Student: What is the target, and where does the binder sit?

Tutor: It is DsrE, a putative bacterial sulfurtransferase. A 67-residue helical minibinder lies against a largely hydrophobic helix and the neighboring strands and loops.

Student: The target sequence is: MKFALQINEGPYQHQASDSAYQFAKAALEKGHEIFRVFFYHDGVNNSTRLTTPPQDDRHIVNRWAELAEQYELDMVVCVAAAQRRGIVDEGEASRNGKDATNIHPKFRISGLGQLVEAAIQADRLVVFGD

The starting binder is: MREERRERIERLRQRFIELVDEGKITDERLITRFIRMLVRLFRAVDDDDDDDADELEREFRELLDRV

Structure prediction before any mutation:
Amino acid sequence: MKFALQINEGPYQHQASDSAYQFAKAALEKGHEIFRVFFYHDGVNNSTRLTTPPQDDRHIVNRWAELAEQYELDMVVCVAAAQRRGIVDEGEASRNGKDATNIHPKFRISGLGQLVEAAIQADRLVVFGD
Amino acid sequence: MREERRERIERLRQRFIELVDEGKITDERLITRFIRMLVRLFRAVDDDDDDDADELEREFRELLDRV
């Protein structure tokens, strides 16, 4: 089965990001496909490389990056949500006059069309978080 | 008929994306609701479920008109 995942919550507010990661890992291990993982709303906060988890040896951003490396996942961060929440790549820094970047290299910033495409082309859209 | 309905639904998809890009739909939860409706709509068309497709299309247009 081919999935599209939409992740709406950040790593520290609710368990949705961890639940999404566990779903993705299990689906891939069972031989399913993930067409795209799309981080939307507060979910864009799963893409910064600058957080330091206080008591967790596992960093959720690094977990997603490792999974993407192993399975060649397409991990997309919504450009509008990123702008509102301070997730910045080199292109956004240049366009918006920012003096730093914070996105992990395994994530790419793109528009809502990427989520819509994935939702239509996949067999299931699974949404994590409200 | 299925091809005509699918083309109509594709135009609705493009219209929705345009409205978001133009800043006329900004509520992120509402955007997610529209996306879920689009997925159901494309599935209803692919399944040849004309009653569901017609109802979902009407609901989508009504919600879009309230934006």
């Amino acid at each position: 089965m081919k999935f599209a995942l939409q992740i709406n919550e950040g790593p520290y507010q609710h368990q949705a990001s961890d639940s999404a990661y566990q779903f993705a890992k299990a689906a891939l291990e069972k031989g399913h496909e993930i067409f795209r993982v799309f981080f939307y709303h507060d979910g864009v906060n799963n893409s910064t490389r600058l957080t330091t988890p206080p008591q967790d040896d596992r960093h959720i951003v690094n977990r997603w990056a490792e999974l993407a490396e192993q399975y060649e996942l397409d991990m997309v961060v919504c450009v509008a949500a990123a702008q509102r929440r301070g997730i910045v790549d080199e292109g956004e820094a240049s366009r918006n006059g920012k003096d730093a970047t914070n996105i992990h290299p395994k994530f790419r910033i793109s528009g809502l069309g990427q989520l819509v495409e994935a939702a239509i082309q996949a067999d299931r859209l699974v949404v994590f978080g409200d | 008929m299925r091809e005509e309905r699918r083309e109509r639904i594709e135009r609705l998809r493009q219209r929705f994306i345009e409205l978001v890009d133009e800043g006329k739909i900004t509520d992120e939860r509402l955007i997610t609701r529209f996306i879920r409706m689009l997925v159901r709509l494309f599935r209803a068309v692919d399944d040849d479920d004309d009653d569901d497709a017609d109802e979902l299309e009407r609901e989508f247009r009504e919600l879009l008109d309230r934006v």

How do they meet?

Tutor: Binder helix 1 lays Arg13, Phe16, Ile17 and Val20 along the target helix from Leu112 to Ile120, and helix 2 adds Ile31, Ile35, Val39 and Phe42. The binder's Glu28 and Thr32 hydrogen-bond to target His41, and its Arg43 to the backbone of target Asp123. Every structure and effect on binding here is computed, not measured.

Student: What does I35W do to the binder?

Tutor: The modelled interface deteriorates. Ile35 nestles among target Leu112, Leu115 and Val116, whereas the mutant cannot be placed reliably. Tryptophan is probably too bulky there.

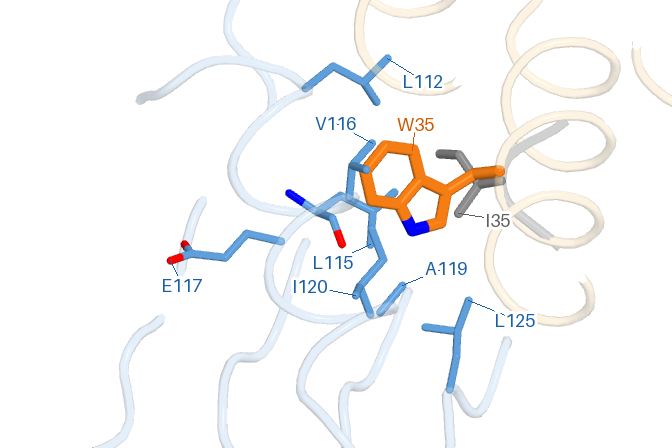
I35W is overlaid on the earlier pose, old side chain gray and new orange, with target residues including Leu112, Leu115 and Val116 in blue. These views use one predicted model apiece and draw its polar contacts as dashes; some don't hold up in repeat predictions, and the text doesn't count them.

Student: And E28Q/R36P?

Tutor: It is less likely to bind, by the model, and its position is uncertain. Glutamine lacks the charge behind Glu28's salt bridges to target Arg84 and Arg85. Arg36 only grazes target Val127, but proline could distort helix 2.

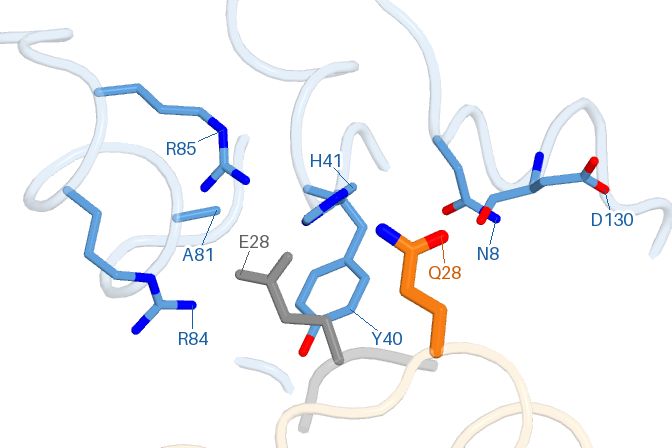
E28Q is shown with target His41, Arg84 and Arg85.

Student: What about I17Y/F42V/R43Q?

Tutor: The modelled interface is no better or worse. The changes affect residues touching target Val116, Ile120 and Asp123, but no dependable arrangement emerges to explain the tie.

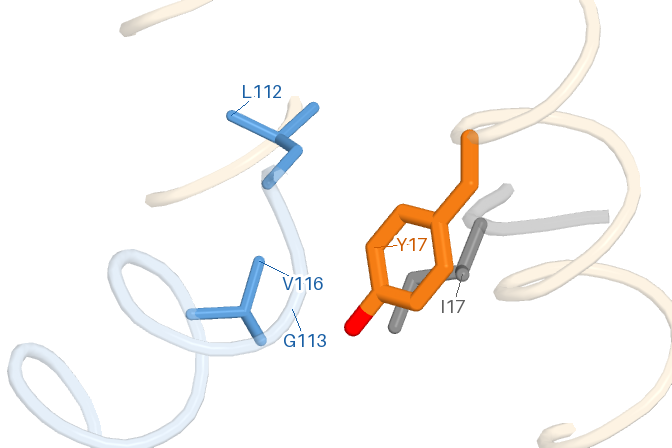
I17Y appears beside target Gly113 and Val116.

Student: How does F42G/R43W fare?

Tutor: Binding is less likely, by the model, with no settled placement. Glycine removes the ring resting on target Ile120 and may loosen helix 2, while tryptophan replaces the arginine bonded to target Asp123.

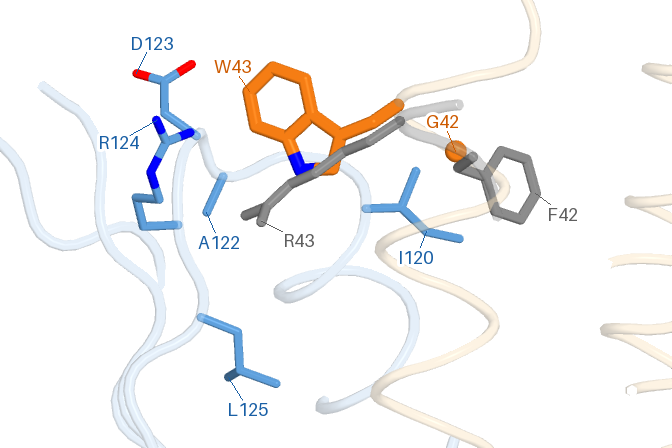
F42G/R43W is drawn with target Ile120 and Asp123.

Student: And I17V/I35R/R43S?

Tutor: The modelled interface deteriorates, and the new contacts are unclear. Putting charged Arg35 among target Leu112, Leu115 and Val116 is a plausible cause, though the other changes could contribute.

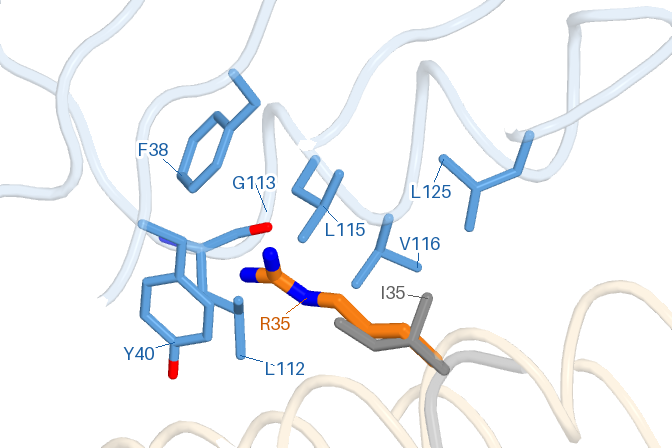
I35R is overlaid on the earlier pose near target Leu112, Leu115 and Val116.

Student: What happens with I17W/V39L?

Tutor: This mutant is less likely to bind, by the model, and finds no convincing pose. Both side chains grow, perhaps crowding target Gly113, Val116 and Ala119, which the originals touch.

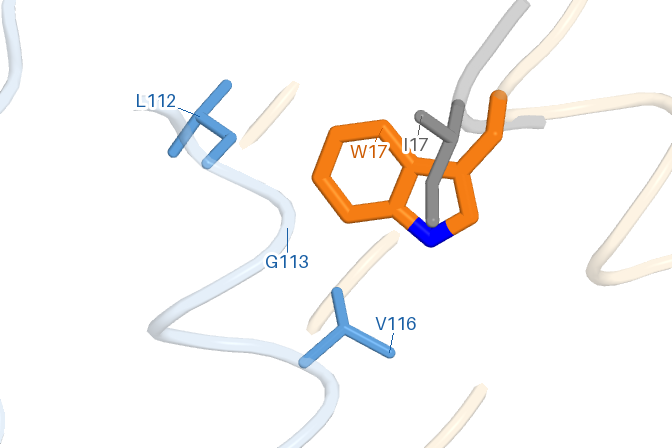
I17W is shown with target Gly113 and Val116.

Student: And V39A?

Tutor: The modelled interface improves greatly, and this replaces the start as the working design. Alanine still touches target Ala119, but the binder shifts. Its Arg36 and Arg43 hydrogen-bond to the target backbone at Leu125 and Ala122, while Glu28 loses its salt bridges and Ile31 leaves target Leu112. The smaller side chain probably lets helix 2 seat better.

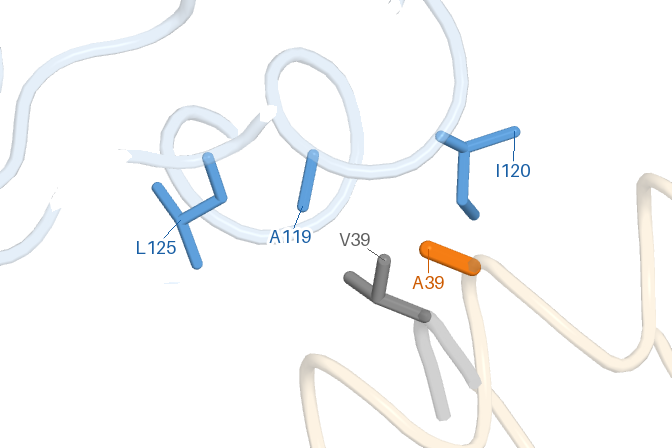
V39A appears with target Ala119, Ile120 and Leu125.

Student: What does T32N do from there?

Tutor: It makes binding far less likely, by the model. Thr32 brushes target Gln6 and Val127. Asparagine gains a hydrogen bond to Gln6, but both of those arginine bonds to the backbone disappear, apparently a poor trade.

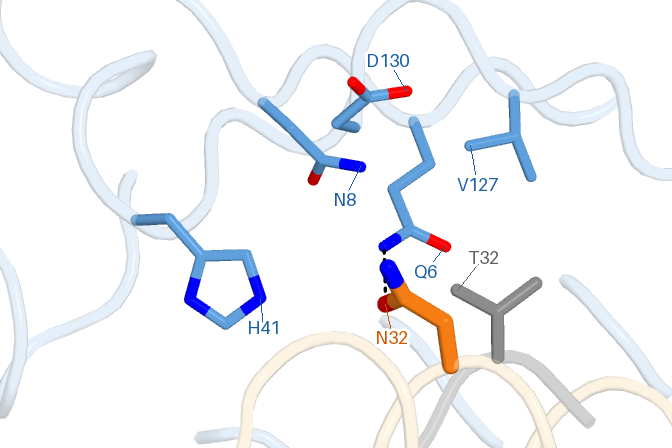
T32N is drawn beside target Gln6 and Val127.

Student: And R43K?

Tutor: The modelled interface holds level, so the working design stays. Lysine gives up the bond to target Ala122 and finds no lasting partner, suggesting that bond is dispensable.

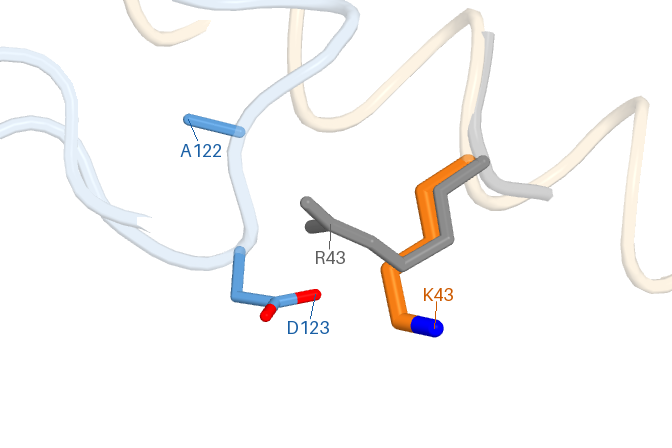
R43K is shown with target Ala122 and Asp123.

Student: How about I17L/I31M?

Tutor: The modelled interface deteriorates sharply. Residue 17 moves from target Val116 to Leu112 and Gly113, while Met31 presses on target Tyr40 and Leu112, where isoleucine only skims Tyr40. The contacts don't explain so large a loss.

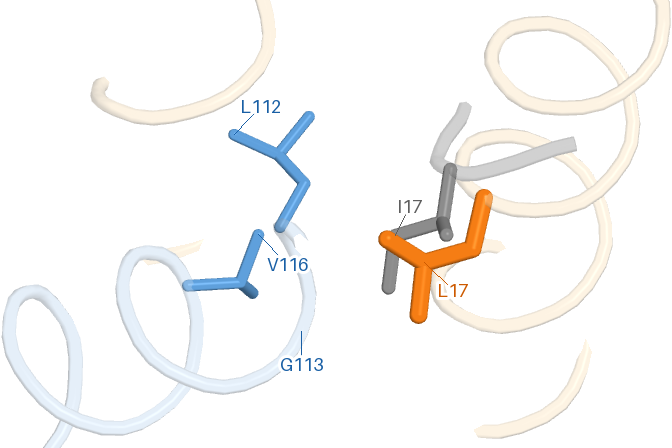
I17L appears with target Leu112, Gly113 and Val116.

Student: And R13K/F34M/R43K?

Tutor: It is more likely to bind, by the model, and becomes the working design. Lys13 keeps target Val116 but releases Ile120, and neither Met34 nor Lys43 holds a target contact. Binder Ile35 gains target Val116 as Phe16 loses it. R43K alone is neutral, but no single change can be credited.

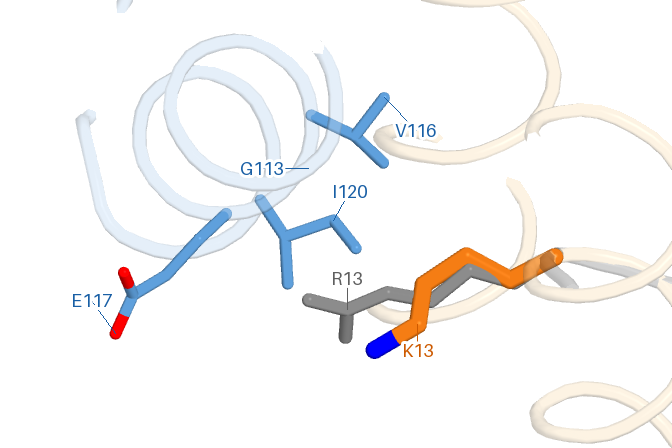
R13K is drawn with target Val116 and Ile120.

Student: What about D21E/I35V?

Tutor: Binding is about as likely, by the model, and neither change is kept. Residue 21, on helix 1, still only grazes the target. Valine keeps target Leu115 and loses Val116, so a slightly smaller hydrophobic residue seems tolerable.

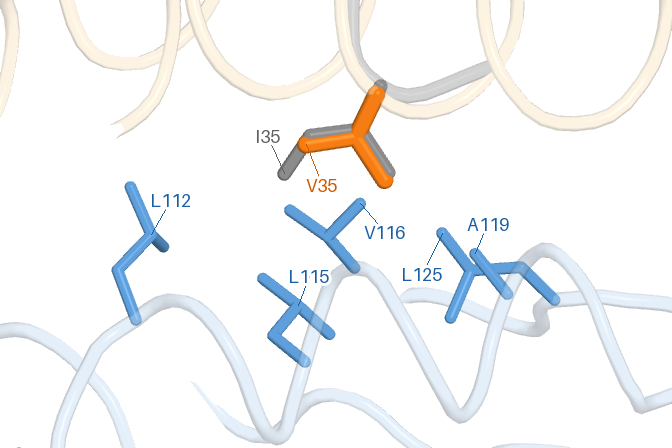
I35V is shown with target Leu115 and Val116.

Student: And I17L/V20G/L38M?

Tutor: The modelled interface deteriorates. Leu17 keeps target Val116 and adds Leu112 and Gly113, while residue 38 stays marginal. Glycine gives up Val20's snug contact with target Leu112 and may weaken helix 1, though I17L also features in another losing mutant.

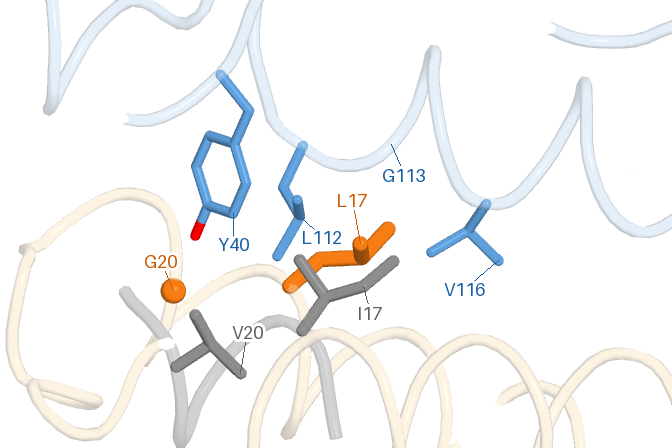
I17L/V20G appears with target Leu112, Gly113 and Val116.

Student: What does E28L do?

Tutor: It leaves the modelled interface about as good, and is not adopted. Glu28 rests on target His41, while leucine also reaches Asn8, Tyr40 and Asp130. Binder Arg29 gains a salt bridge to that aspartate. More contacts need not mean a better design.

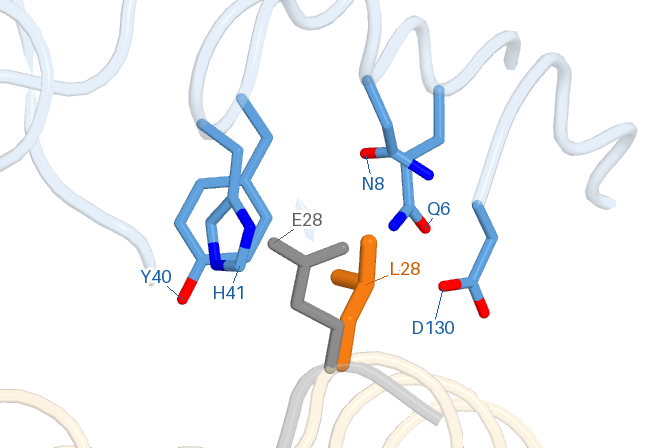
E28L is drawn among target Asn8, Tyr40, His41 and Asp130.

Student: And D21M/R29H?

Tutor: By the model, it is far less likely to bind. Residue 21 skims target Leu112 as before, and residue 29 loses a faint touch on target Asp130. Such small differences leave the drop unexplained.

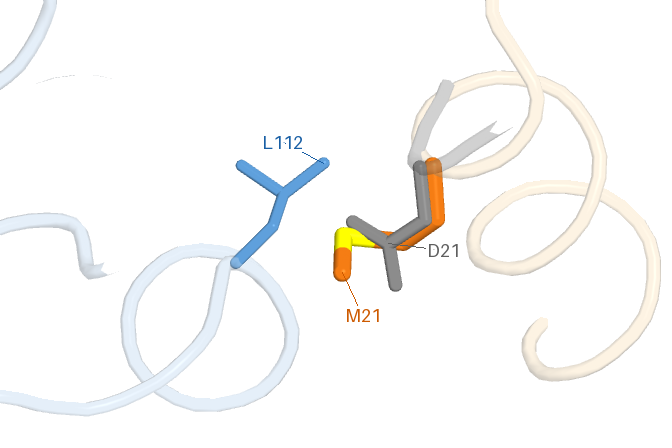
D21M is shown beside target Leu112.

Student: How does K13M/E28P fare?

Tutor: The modelled interface deteriorates markedly. The two positions keep target Val116 and His41 respectively, but binder Ile17 loses Val116. Removing two charges, or constraining helix 2 with proline, might be responsible.

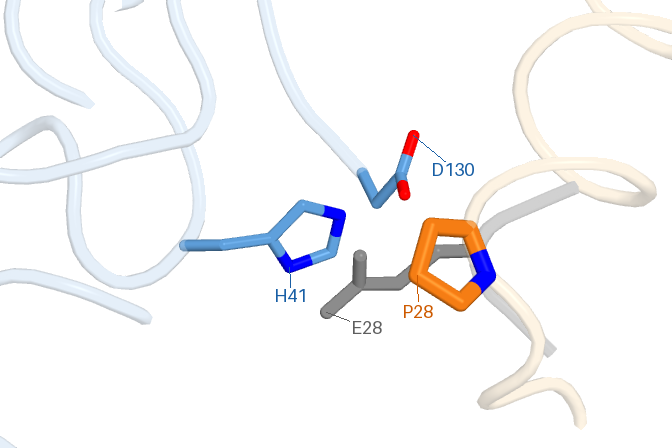
E28P appears with target His41 and Asp130.

Student: And E28L/D52L?

Tutor: The modelled interface improves, and both changes enter the working design. Leu28 again reaches beyond target His41 to Asn8, Tyr40 and Asp130, and binder Thr32 hydrogen-bonds to target Gln6. Since E28L alone is neutral, D52L seems to matter, at least alongside it. Residue 52, on helix 3, has no stable target contact either way, so the effect is presumably indirect.

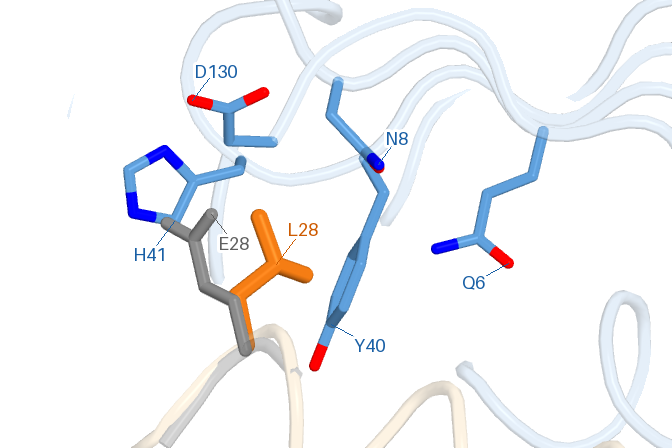
E28L is shown with target Gln6, Asn8, Tyr40, His41 and Asp130.

Student: What about D46A?

Tutor: Binding is neither more nor less likely, by the model, so Asp46 stays. This helix 2 position engages the target with neither side chain.

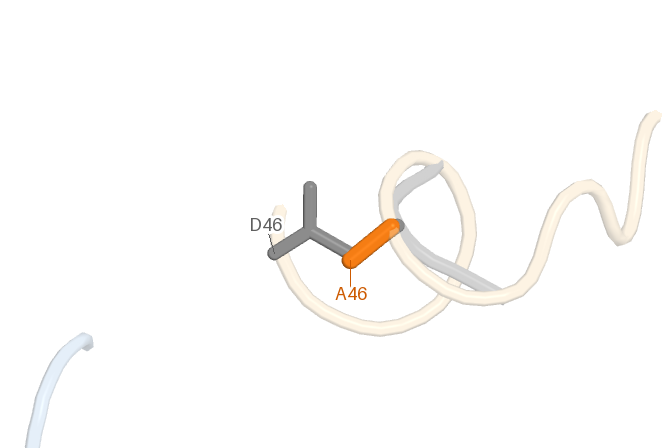
D46A has no target residue near enough to draw.

Student: And D21E/A39R?

Tutor: The modelled interface deteriorates severely. Arg39 trades alanine's packing on target Ala119 for backbone hydrogen bonds to Ala119 and Ala122 and contact with Ile120, while Glu21 bonds to target Gly113. The binder shifts, pulling Lys13 and Ile17 off target Val116, and Val20 off target Leu112. Arginine's bulk is the likelier cause, since D21E also appears in a neutral mutant.

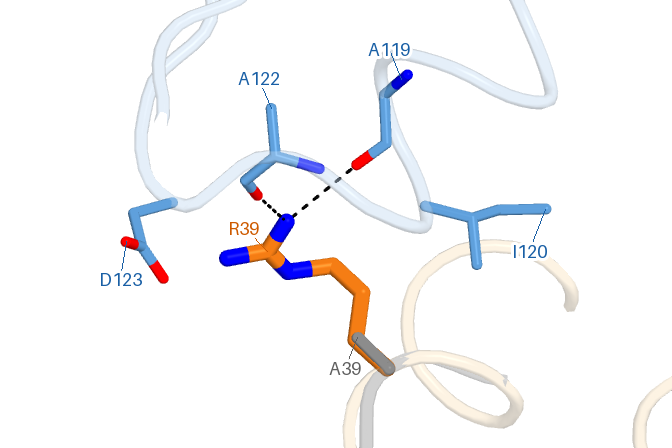
A39R is shown near target Ala119, Ile120 and Ala122, with the old binder overlaid on the new pose.

Student: Which design is best overall?

Tutor: The one carrying R13K/E28L/F34M/V39A/R43K/D52L. It is far more likely to bind than the start, by the model, and its interface is confidently predicted. Its sequence is: MREERRERIERLKQRFIELVDEGKITDLRLITRMIRMLARLFKAVDDDDDDLADELEREFRELLDRV

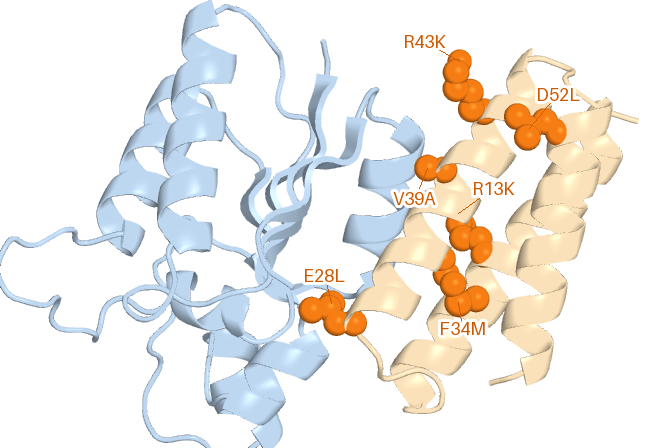
The final complex shows the target in pale blue, the binder in pale orange and the changed side chains as orange spheres.

Student: So what does this target want from a binder?

Tutor: The predictions favor a close, mostly hydrophobic fit over the target helix. Binder Lys13 and Ile17 cover target Val116, Val20 covers Leu112, Ile35 covers Leu115 and Val116, and Phe42 covers Ile120. The clearest preference is for a small residue, alanine, at binder position 39, opposite target Ala119.

Beside that patch, they favor binder Thr32 and Arg36, hydrogen-bonded to target Gln6 and the Leu125 backbone. Binder Leu28, against target Tyr40 and His41, is favored when paired with Leu52, while positions 43 and 46 tolerate lysine and alanine respectively.

They disfavor tryptophan at 35 and asparagine at 32. Less certainly, because these come with other changes, they disfavor charge at 35, bulk at 39, leucine at 17, and glycine or proline in the contacting helices.